The target was a type II toxin-antitoxin system MqsR family toxin from Xanthomonadaceae.

Target sequence: MEHAGPLYALAEVRQIIATGKVTFSMDAEADYQELGLSKEEAIECINVLLPSEYRRSLSYEKQQPFDDYVTNPQKVPSEPRPVQLYIKFRIPSPRSVYYLYVTSFHKSNSL

Starting binder sequence: MTEIEIAAELFLAIHSVDEVAGLSDSQLQRLVEHFADQVKFGVGLSAEARARLLAELAEEVRREVREALRRQ

Backbone model:
Amino acid sequence: MEHAGPLYALAEVRQIIATGKVTFSMDAEADYQELGLSKEEAIECINVLLPSEYRRSLSYEKQQPFDDYVTNPQKVPSEPRPVQLYIKFRIPSPRSVYYLYVTSFHKSNSL
Amino acid sequence: MTEIEIAAELFLAIHSVDEVAGLSDSQLQRLVEHFADQVKFGVGLSAEARARLLAELAEEVRREVREALRRQ
């Protein structure tokens, strides 16, 4: 299901990044490692997201909804030219503690 | 509430019951280890103590998943 968004303000995302409470799914970790990025470099890609890079908000059954972004082209070690990244995340808040949970971090396919 | 119970609650808030229910034991063990690294659960423990702690977390996660599925 698609929502009007973004559901998570980028200022909120940046505040959570500053607390260090950022987690990546196994797929997203593999994604940024394939790009040649460290965890810290991947987090910085998220830290610098722009509102204009927002694509849509998605919900899946029994899950908190996600926001997804397609970045402007970024330089990454694995690629000779800058590439757009597809980044998807949500902000779970168990016991009122906020985490950034990133589930996608791969090249955006332009085809 | 124990430290294990708190960690399991966070784990399932992040990874949903349905995702975890579909994992093999080895996949869950790897996901629990990945989670612990990212949220710094069990830092400062010896490798053996950490392994026991993460096995306990995986067991608690399994217990909570079974309970959640029973209620469906």

All structures and outcomes were predicted by computation, and none was measured experimentally.

## Mutant 1: Ser16 and Asp18

With p.Ser16Gly in a loop and p.Asp18Leu in helix 2, the binder ranked worse than the starting design, which remained the parent sequence. Neither design could be placed reliably on the target, so contacts offered no explanation.

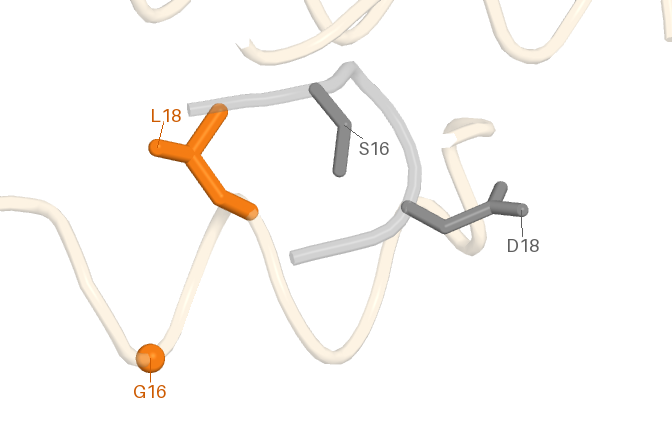
Binder substitutions p.Ser16Gly and p.Asp18Leu, with the old binder laid onto the new pose, old side chains gray and new ones orange; target residues, blue in other close-ups, are too distant to appear. The close-ups each come from a single predicted structure, whose polar contacts are dashed; only those that persist from model to model count as bonds in the text.

## Mutant 2: Glu9 and Gln38

Combining p.Glu9Tyr in helix 1 with p.Gln38Asn in helix 3 gave a worse rank. The binding mode was still uncertain, and the loss could not be traced to either substitution.

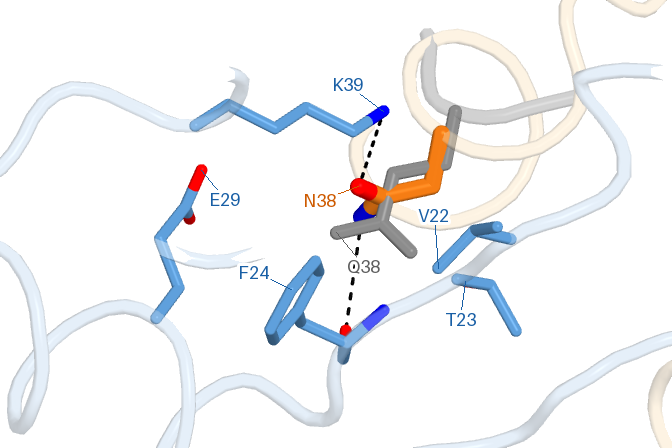
Binder p.Gln38Asn beside target Thr23, Phe24, Glu29 and Lys39.

## Mutant 3: Ile14

After p.Ile14Phe in helix 1, the modelled interface improved greatly. The binder now adopted a well-defined pose, with the new ring against target Thr23, Pro92, Tyr99 and Tyr101, and a backbone hydrogen bond linking the residue to target Arg90. A flat aromatic ring probably fitted this patch of proline and tyrosines better than branched isoleucine. This mutant became the parent sequence.

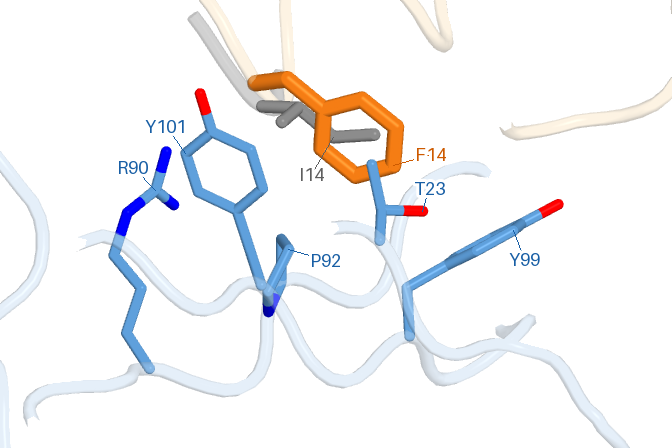
Binder p.Ile14Phe among target Thr23, Arg90, Pro92, Tyr99 and Tyr101.

## Mutant 4: Gln38

The helix 3 substitution p.Gln38His ranked far worse. Glutamine had rested against target Thr23 and hydrogen-bonded to the backbone of target Phe24, in a strand. Histidine touched target Thr23 and Lys39 but lacked that bond, suggesting that its rigid ring could not reproduce the reach of the flexible amide.

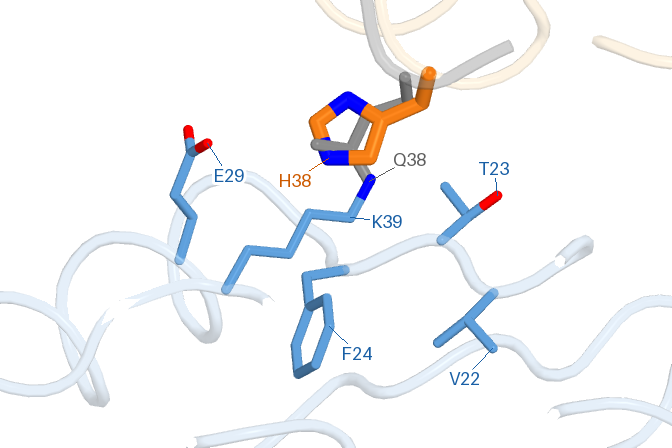
Binder p.Gln38His with target Thr23, Phe24, Glu29 and Lys39.

## Mutant 5: Leu10

Introducing p.Leu10Pro into helix 1 made the modelled interface deteriorate sharply. Leucine had contacted target loop residues Pro94 and Tyr99, whereas proline reached only Pro94. Besides giving up that hydrophobic contact, proline may have distorted the helix carrying binder Phe14.

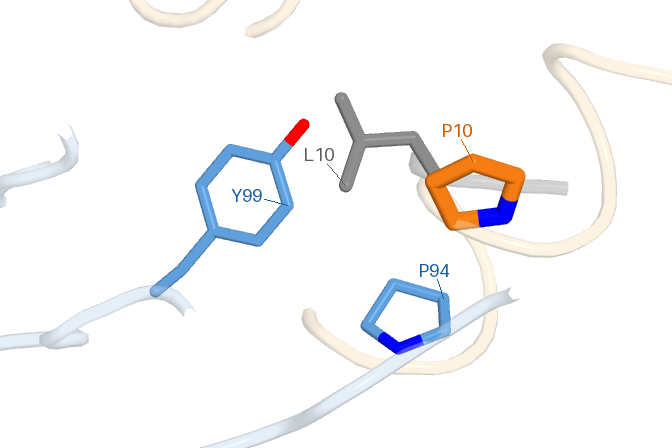
Binder p.Leu10Pro near target Pro94 and Tyr99.

## Mutant 6: Gln38

The p.Gln38Phe mutant ranked far worse and no longer had a dependable pose. A phenyl ring cannot supply glutamine's hydrogen bond to the target Phe24 backbone, and its bulk was probably unsuited to this polar site.

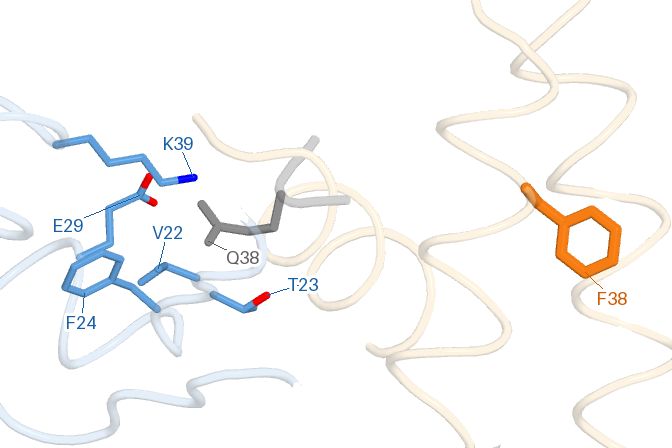
Binder p.Gln38Phe laid onto the earlier pose, beside target Thr23, Phe24, Glu29 and Lys39.

## Mutant 7: Phe14

With p.Phe14Ser, the modelled interface deteriorated severely and the binder's placement became uncertain. Small, polar serine presumably could not cover the surface that the ring had occupied across target Thr23, Pro92, Tyr99 and Tyr101.

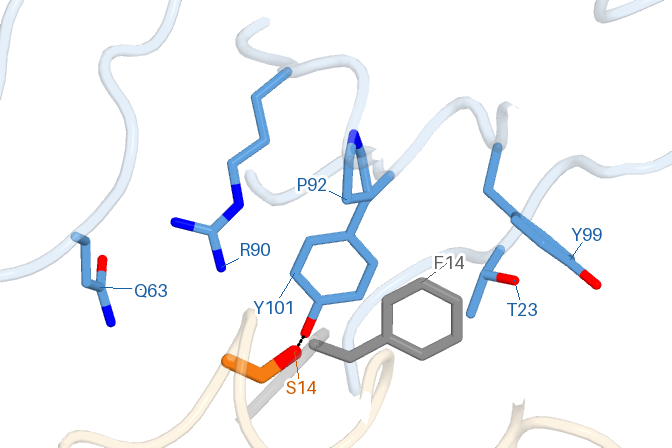
Binder p.Phe14Ser with target Thr23, Gln63, Arg90, Pro92, Tyr99 and Tyr101.

## Mutant 8: Glu9 and Arg30

Together, p.Glu9Trp in helix 1 and p.Arg30Gln in helix 3 ranked far worse. Tryptophan kept glutamate's contact with target Arg95 but not its salt bridge. Glutamine settled against target Met26, which arginine had only grazed. The bulky indole or the removal of arginine might have been responsible, but their effects were not separated.

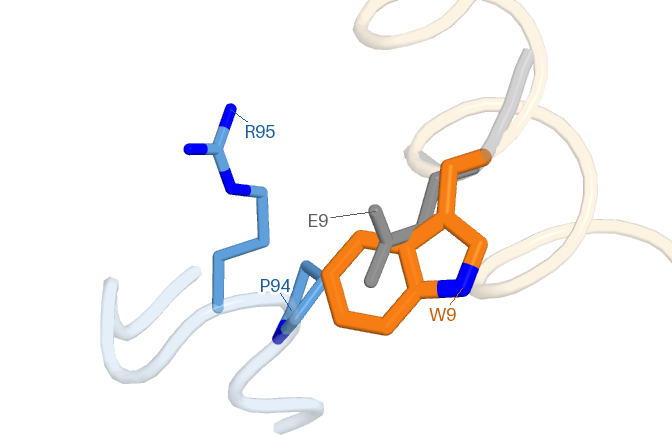
Binder p.Glu9Trp next to target Pro94 and Arg95.

## Mutant 9: His34

In helix 3, p.His34Met caused a large deterioration of the modelled interface. Histidine had lain against target Ser25 and Met26 while hydrogen-bonding to target Glu29 and the backbone of target Phe24. Methionine gave no reliable pose, probably because its largely nonpolar side chain could not replace those bonds.

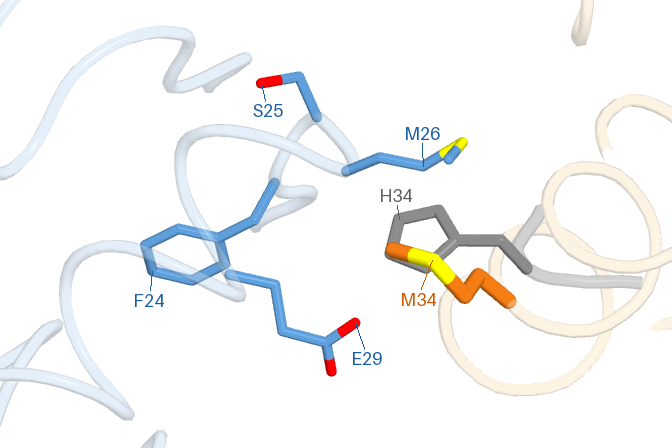
Binder p.His34Met beside target Phe24, Ser25, Met26 and Glu29.

## Mutant 10: Phe14

Enlarging the ring through p.Phe14Trp produced a far worse rank. Tryptophan retained the contacts with target Thr23, Pro92 and Tyr101 and the backbone hydrogen bond to target Arg90, but lost target Tyr99. Aromatic character alone was apparently insufficient, and the site seemed to prefer the shape of a single ring.

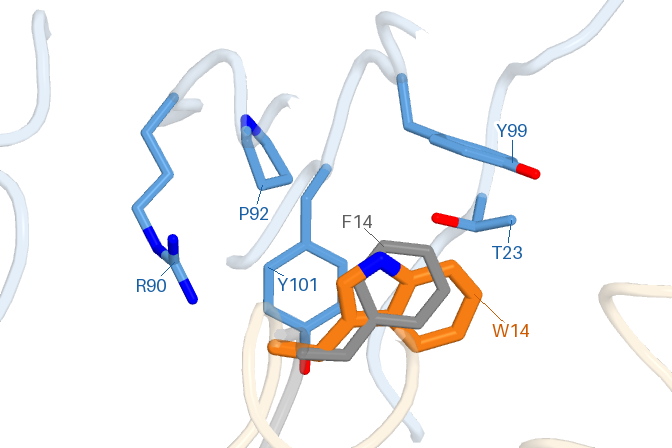
Binder p.Phe14Trp among target Thr23, Arg90, Pro92, Tyr99 and Tyr101.

## Mutant 11: Phe14

The p.Phe14Arg mutant ranked far worse, and its position on the target was unresolved. A flexible, charged side chain was probably a poor replacement for the ring against target Pro92, Tyr99 and Tyr101, especially with target Arg90 nearby.

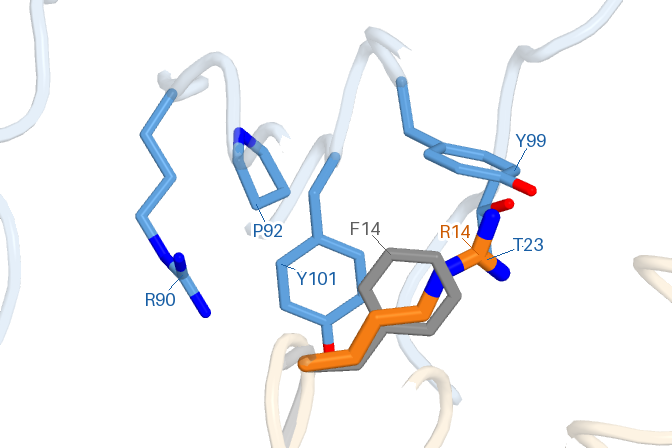
Binder p.Phe14Arg laid onto the earlier pose, with target Thr23, Arg90, Pro92, Tyr99 and Tyr101.

## Mutant 12: Val39

Following p.Val39Thr in helix 3, the modelled interface improved. Threonine, like the similarly shaped valine, only brushed target Thr23, but neighbouring binder Gln38 gained a hydrogen bond to target Lys39. The benefit may therefore have been indirect. The substitution joined Phe14 in the parent sequence.

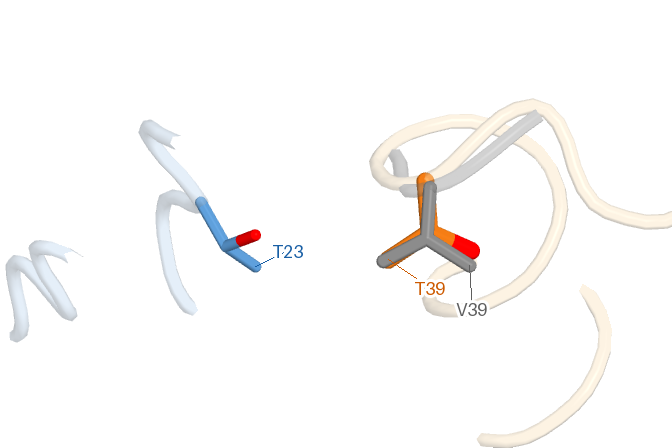
Binder p.Val39Thr near target Thr23.

## Mutant 13: Glu9 and Ala47

Pairing p.Glu9Val in helix 1 with p.Ala47Pro in helix 4 gave a better rank, and both were carried forward. Valine stayed against target Arg95 without the salt bridge, which was thus dispensable here. Binder position 47 had no persistent target contact before or after.

Elsewhere, binder Met1 gained contact with target Arg95, binder Gln38 added a backbone hydrogen bond to target Lys39, and binder Leu10 lost contact with target Pro94. These changes suggested a small adjustment of the pose, for which neither substitution could be credited alone.

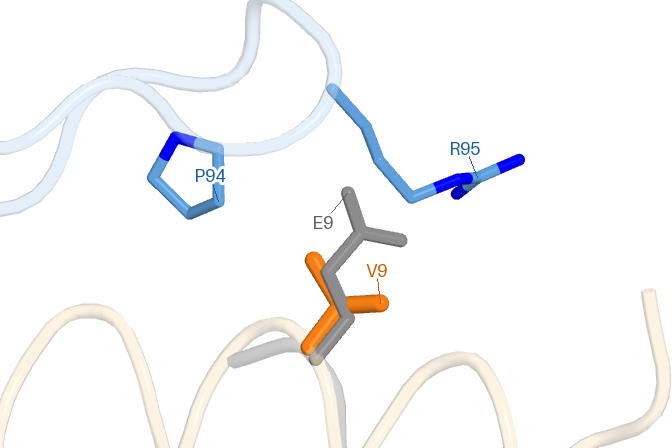
Binder p.Glu9Val next to target Pro94 and Arg95.

## Mutant 14: Leu10

With p.Leu10Ala, the modelled interface deteriorated greatly. Leucine had leaned on target Tyr99, while alanine scarcely reached it or target Pro94. Binder Ile6 also lost contact with target Arg95. A methyl group seemed too short to span the gap to this loop.

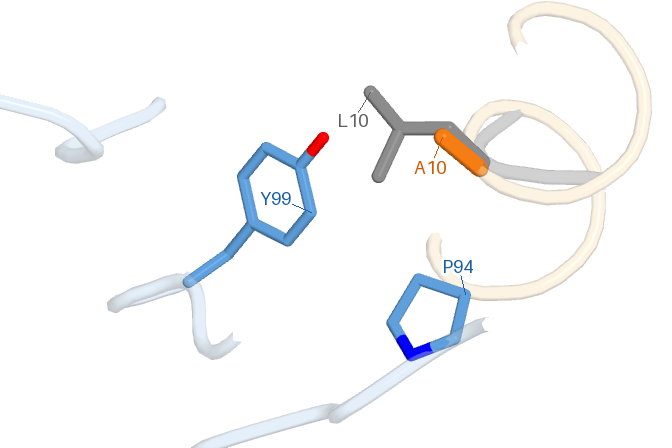
Binder p.Leu10Ala near target Pro94 and Tyr99.

## Mutant 15: Leu10

The p.Leu10Tyr mutant ranked far worse. Tyrosine kept the contact with target Tyr99 and added target Pro94 and Arg95. However, binder Met1 separated from target Arg95, and binder Gln38 lost both its packing against target Phe24 and its hydrogen bond to target Glu29. Accommodating the phenol may have disturbed the fit of helix 3.

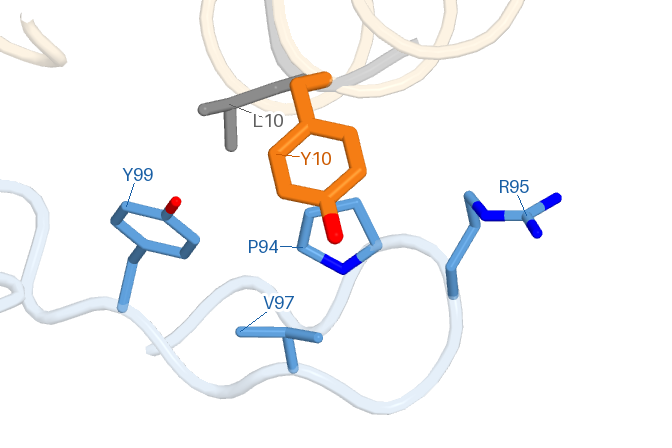
Binder p.Leu10Tyr with target Pro94, Arg95, Val97 and Tyr99.

## Mutant 16: Phe14

On introducing p.Phe14Lys, the modelled interface deteriorated steeply, leaving no trustworthy pose. As with arginine, the likely cause was the exchange of a well-fitted ring for a flexible, positive side chain near target Arg90.

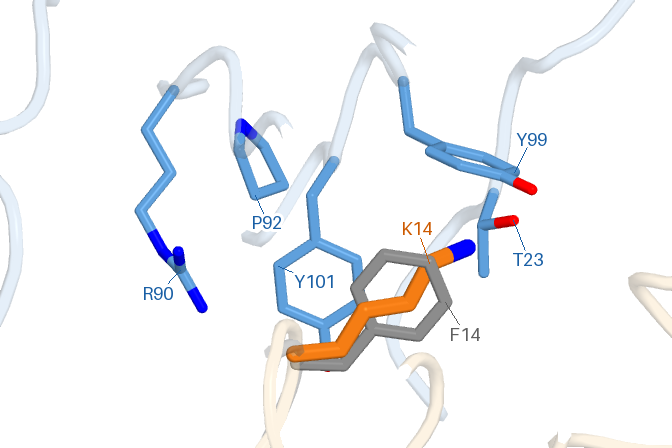
Binder p.Phe14Lys laid onto the earlier pose, among target Thr23, Arg90, Pro92, Tyr99 and Tyr101.

## Mutant 17: Leu10 and Thr39

Combining p.Leu10Phe with the reversion p.Thr39Val left the rank essentially unchanged, and neither was kept. Phenylalanine extended leucine's contact with target Tyr99 to target Pro94, Arg95 and Val97. Valine met target Tyr99, whereas threonine had skimmed target Thr23. Meanwhile, binder Met1 and Val9 lost target Arg95, and binder Asp18 lost a salt bridge to target Lys62. Gains and losses may have cancelled. Phenylalanine was tolerated in this pairing, so ring size alone seemed unlikely to explain the tyrosine result.

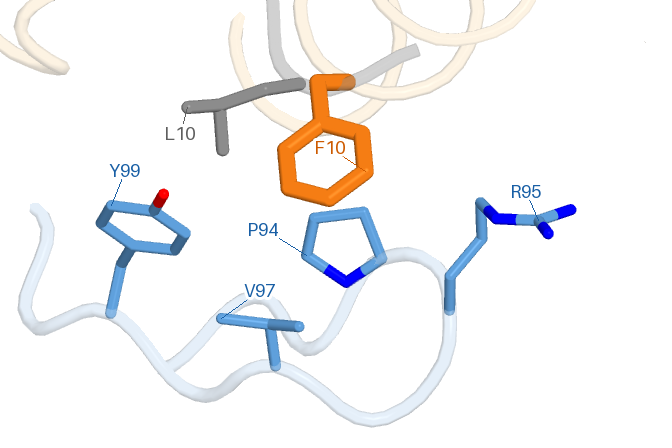
Binder p.Leu10Phe beside target Pro94, Arg95, Val97 and Tyr99.

## Mutant 18: Val9 and Arg30

The mutant carrying p.Val9Leu and p.Arg30Tyr ranked worse. Leucine touched target Arg95 as valine had, and tyrosine made fuller contact with target Met26 than arginine did. These contacts did not explain the decline.

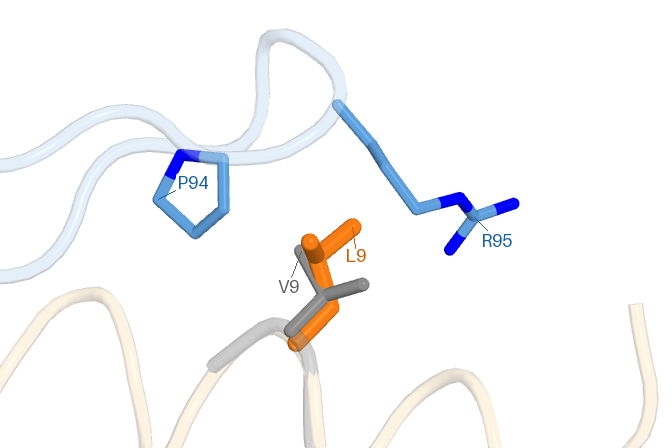
Binder p.Val9Leu near target Pro94 and Arg95.

## Mutant 19: Met1 and Phe14

With p.Met1Ile at the N-terminus and p.Phe14Tyr in helix 1, the modelled interface improved, and both were retained. Isoleucine gave up methionine's contact with target Arg95. Tyrosine preserved all of phenylalanine's contacts, including target Tyr99, and added a hydrogen bond to target Thr23. That bond was a plausible source of the gain, although neither substitution was tested alone.

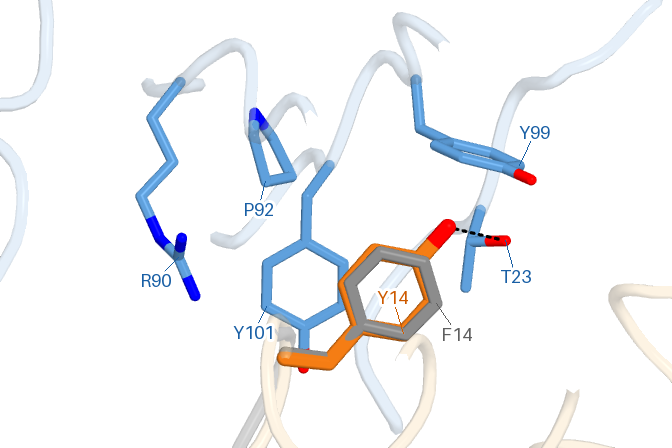
Binder p.Phe14Tyr among target Thr23, Arg90, Pro92, Tyr99 and Tyr101.

## The final design and the target's preferences

Mutant 19 was the best design overall, ranking far better than the start and having a confidently predicted interface. It carried p.Met1Ile, p.Glu9Val, p.Ile14Tyr, p.Val39Thr and p.Ala47Pro.

Final binder sequence: ITEIEIAAVLFLAYHSVDEVAGLSDSQLQRLVEHFADQTKFGVGLSPEARARLLAELAEEVRREVREALRRQ

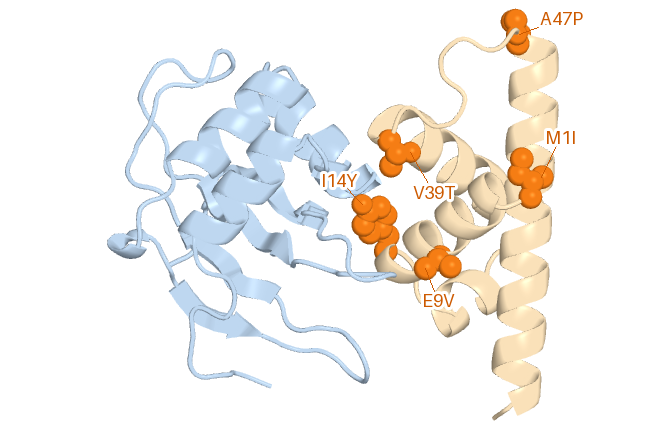
The whole final complex, with the target pale blue, the binder pale orange and side chains that differ from the start shown as orange spheres.

On binder helix 1, the predictions favored a single aromatic ring at position 14, seated against target Thr23, Pro92, Tyr99 and Tyr101. Phenylalanine or tyrosine served, while isoleucine, serine, tryptophan, arginine and lysine all fared far worse than phenylalanine. Binder position 10 called for a substantial hydrophobic side chain against target Tyr99: leucine or possibly phenylalanine, but not alanine, proline or tyrosine. Binder Ile6 and Val9 lay along target Arg95, where no salt bridge was required.

On helix 3, the predictions favored keeping the hydrogen-bonding side chains of His34 and Gln38. Both engaged target Glu29 and the target Phe24 backbone, and Gln38 also reached target Lys39. Threonine was preferred to valine at binder position 39. The substitutions to avoid were methionine at binder position 34 and histidine or phenylalanine at 38. Replacing binder Arg30 also looked unfavorable, although it was only tried in pairs. Overall, the models favored preserving the aromatic anchor and this polar network together over adding contact at their expense.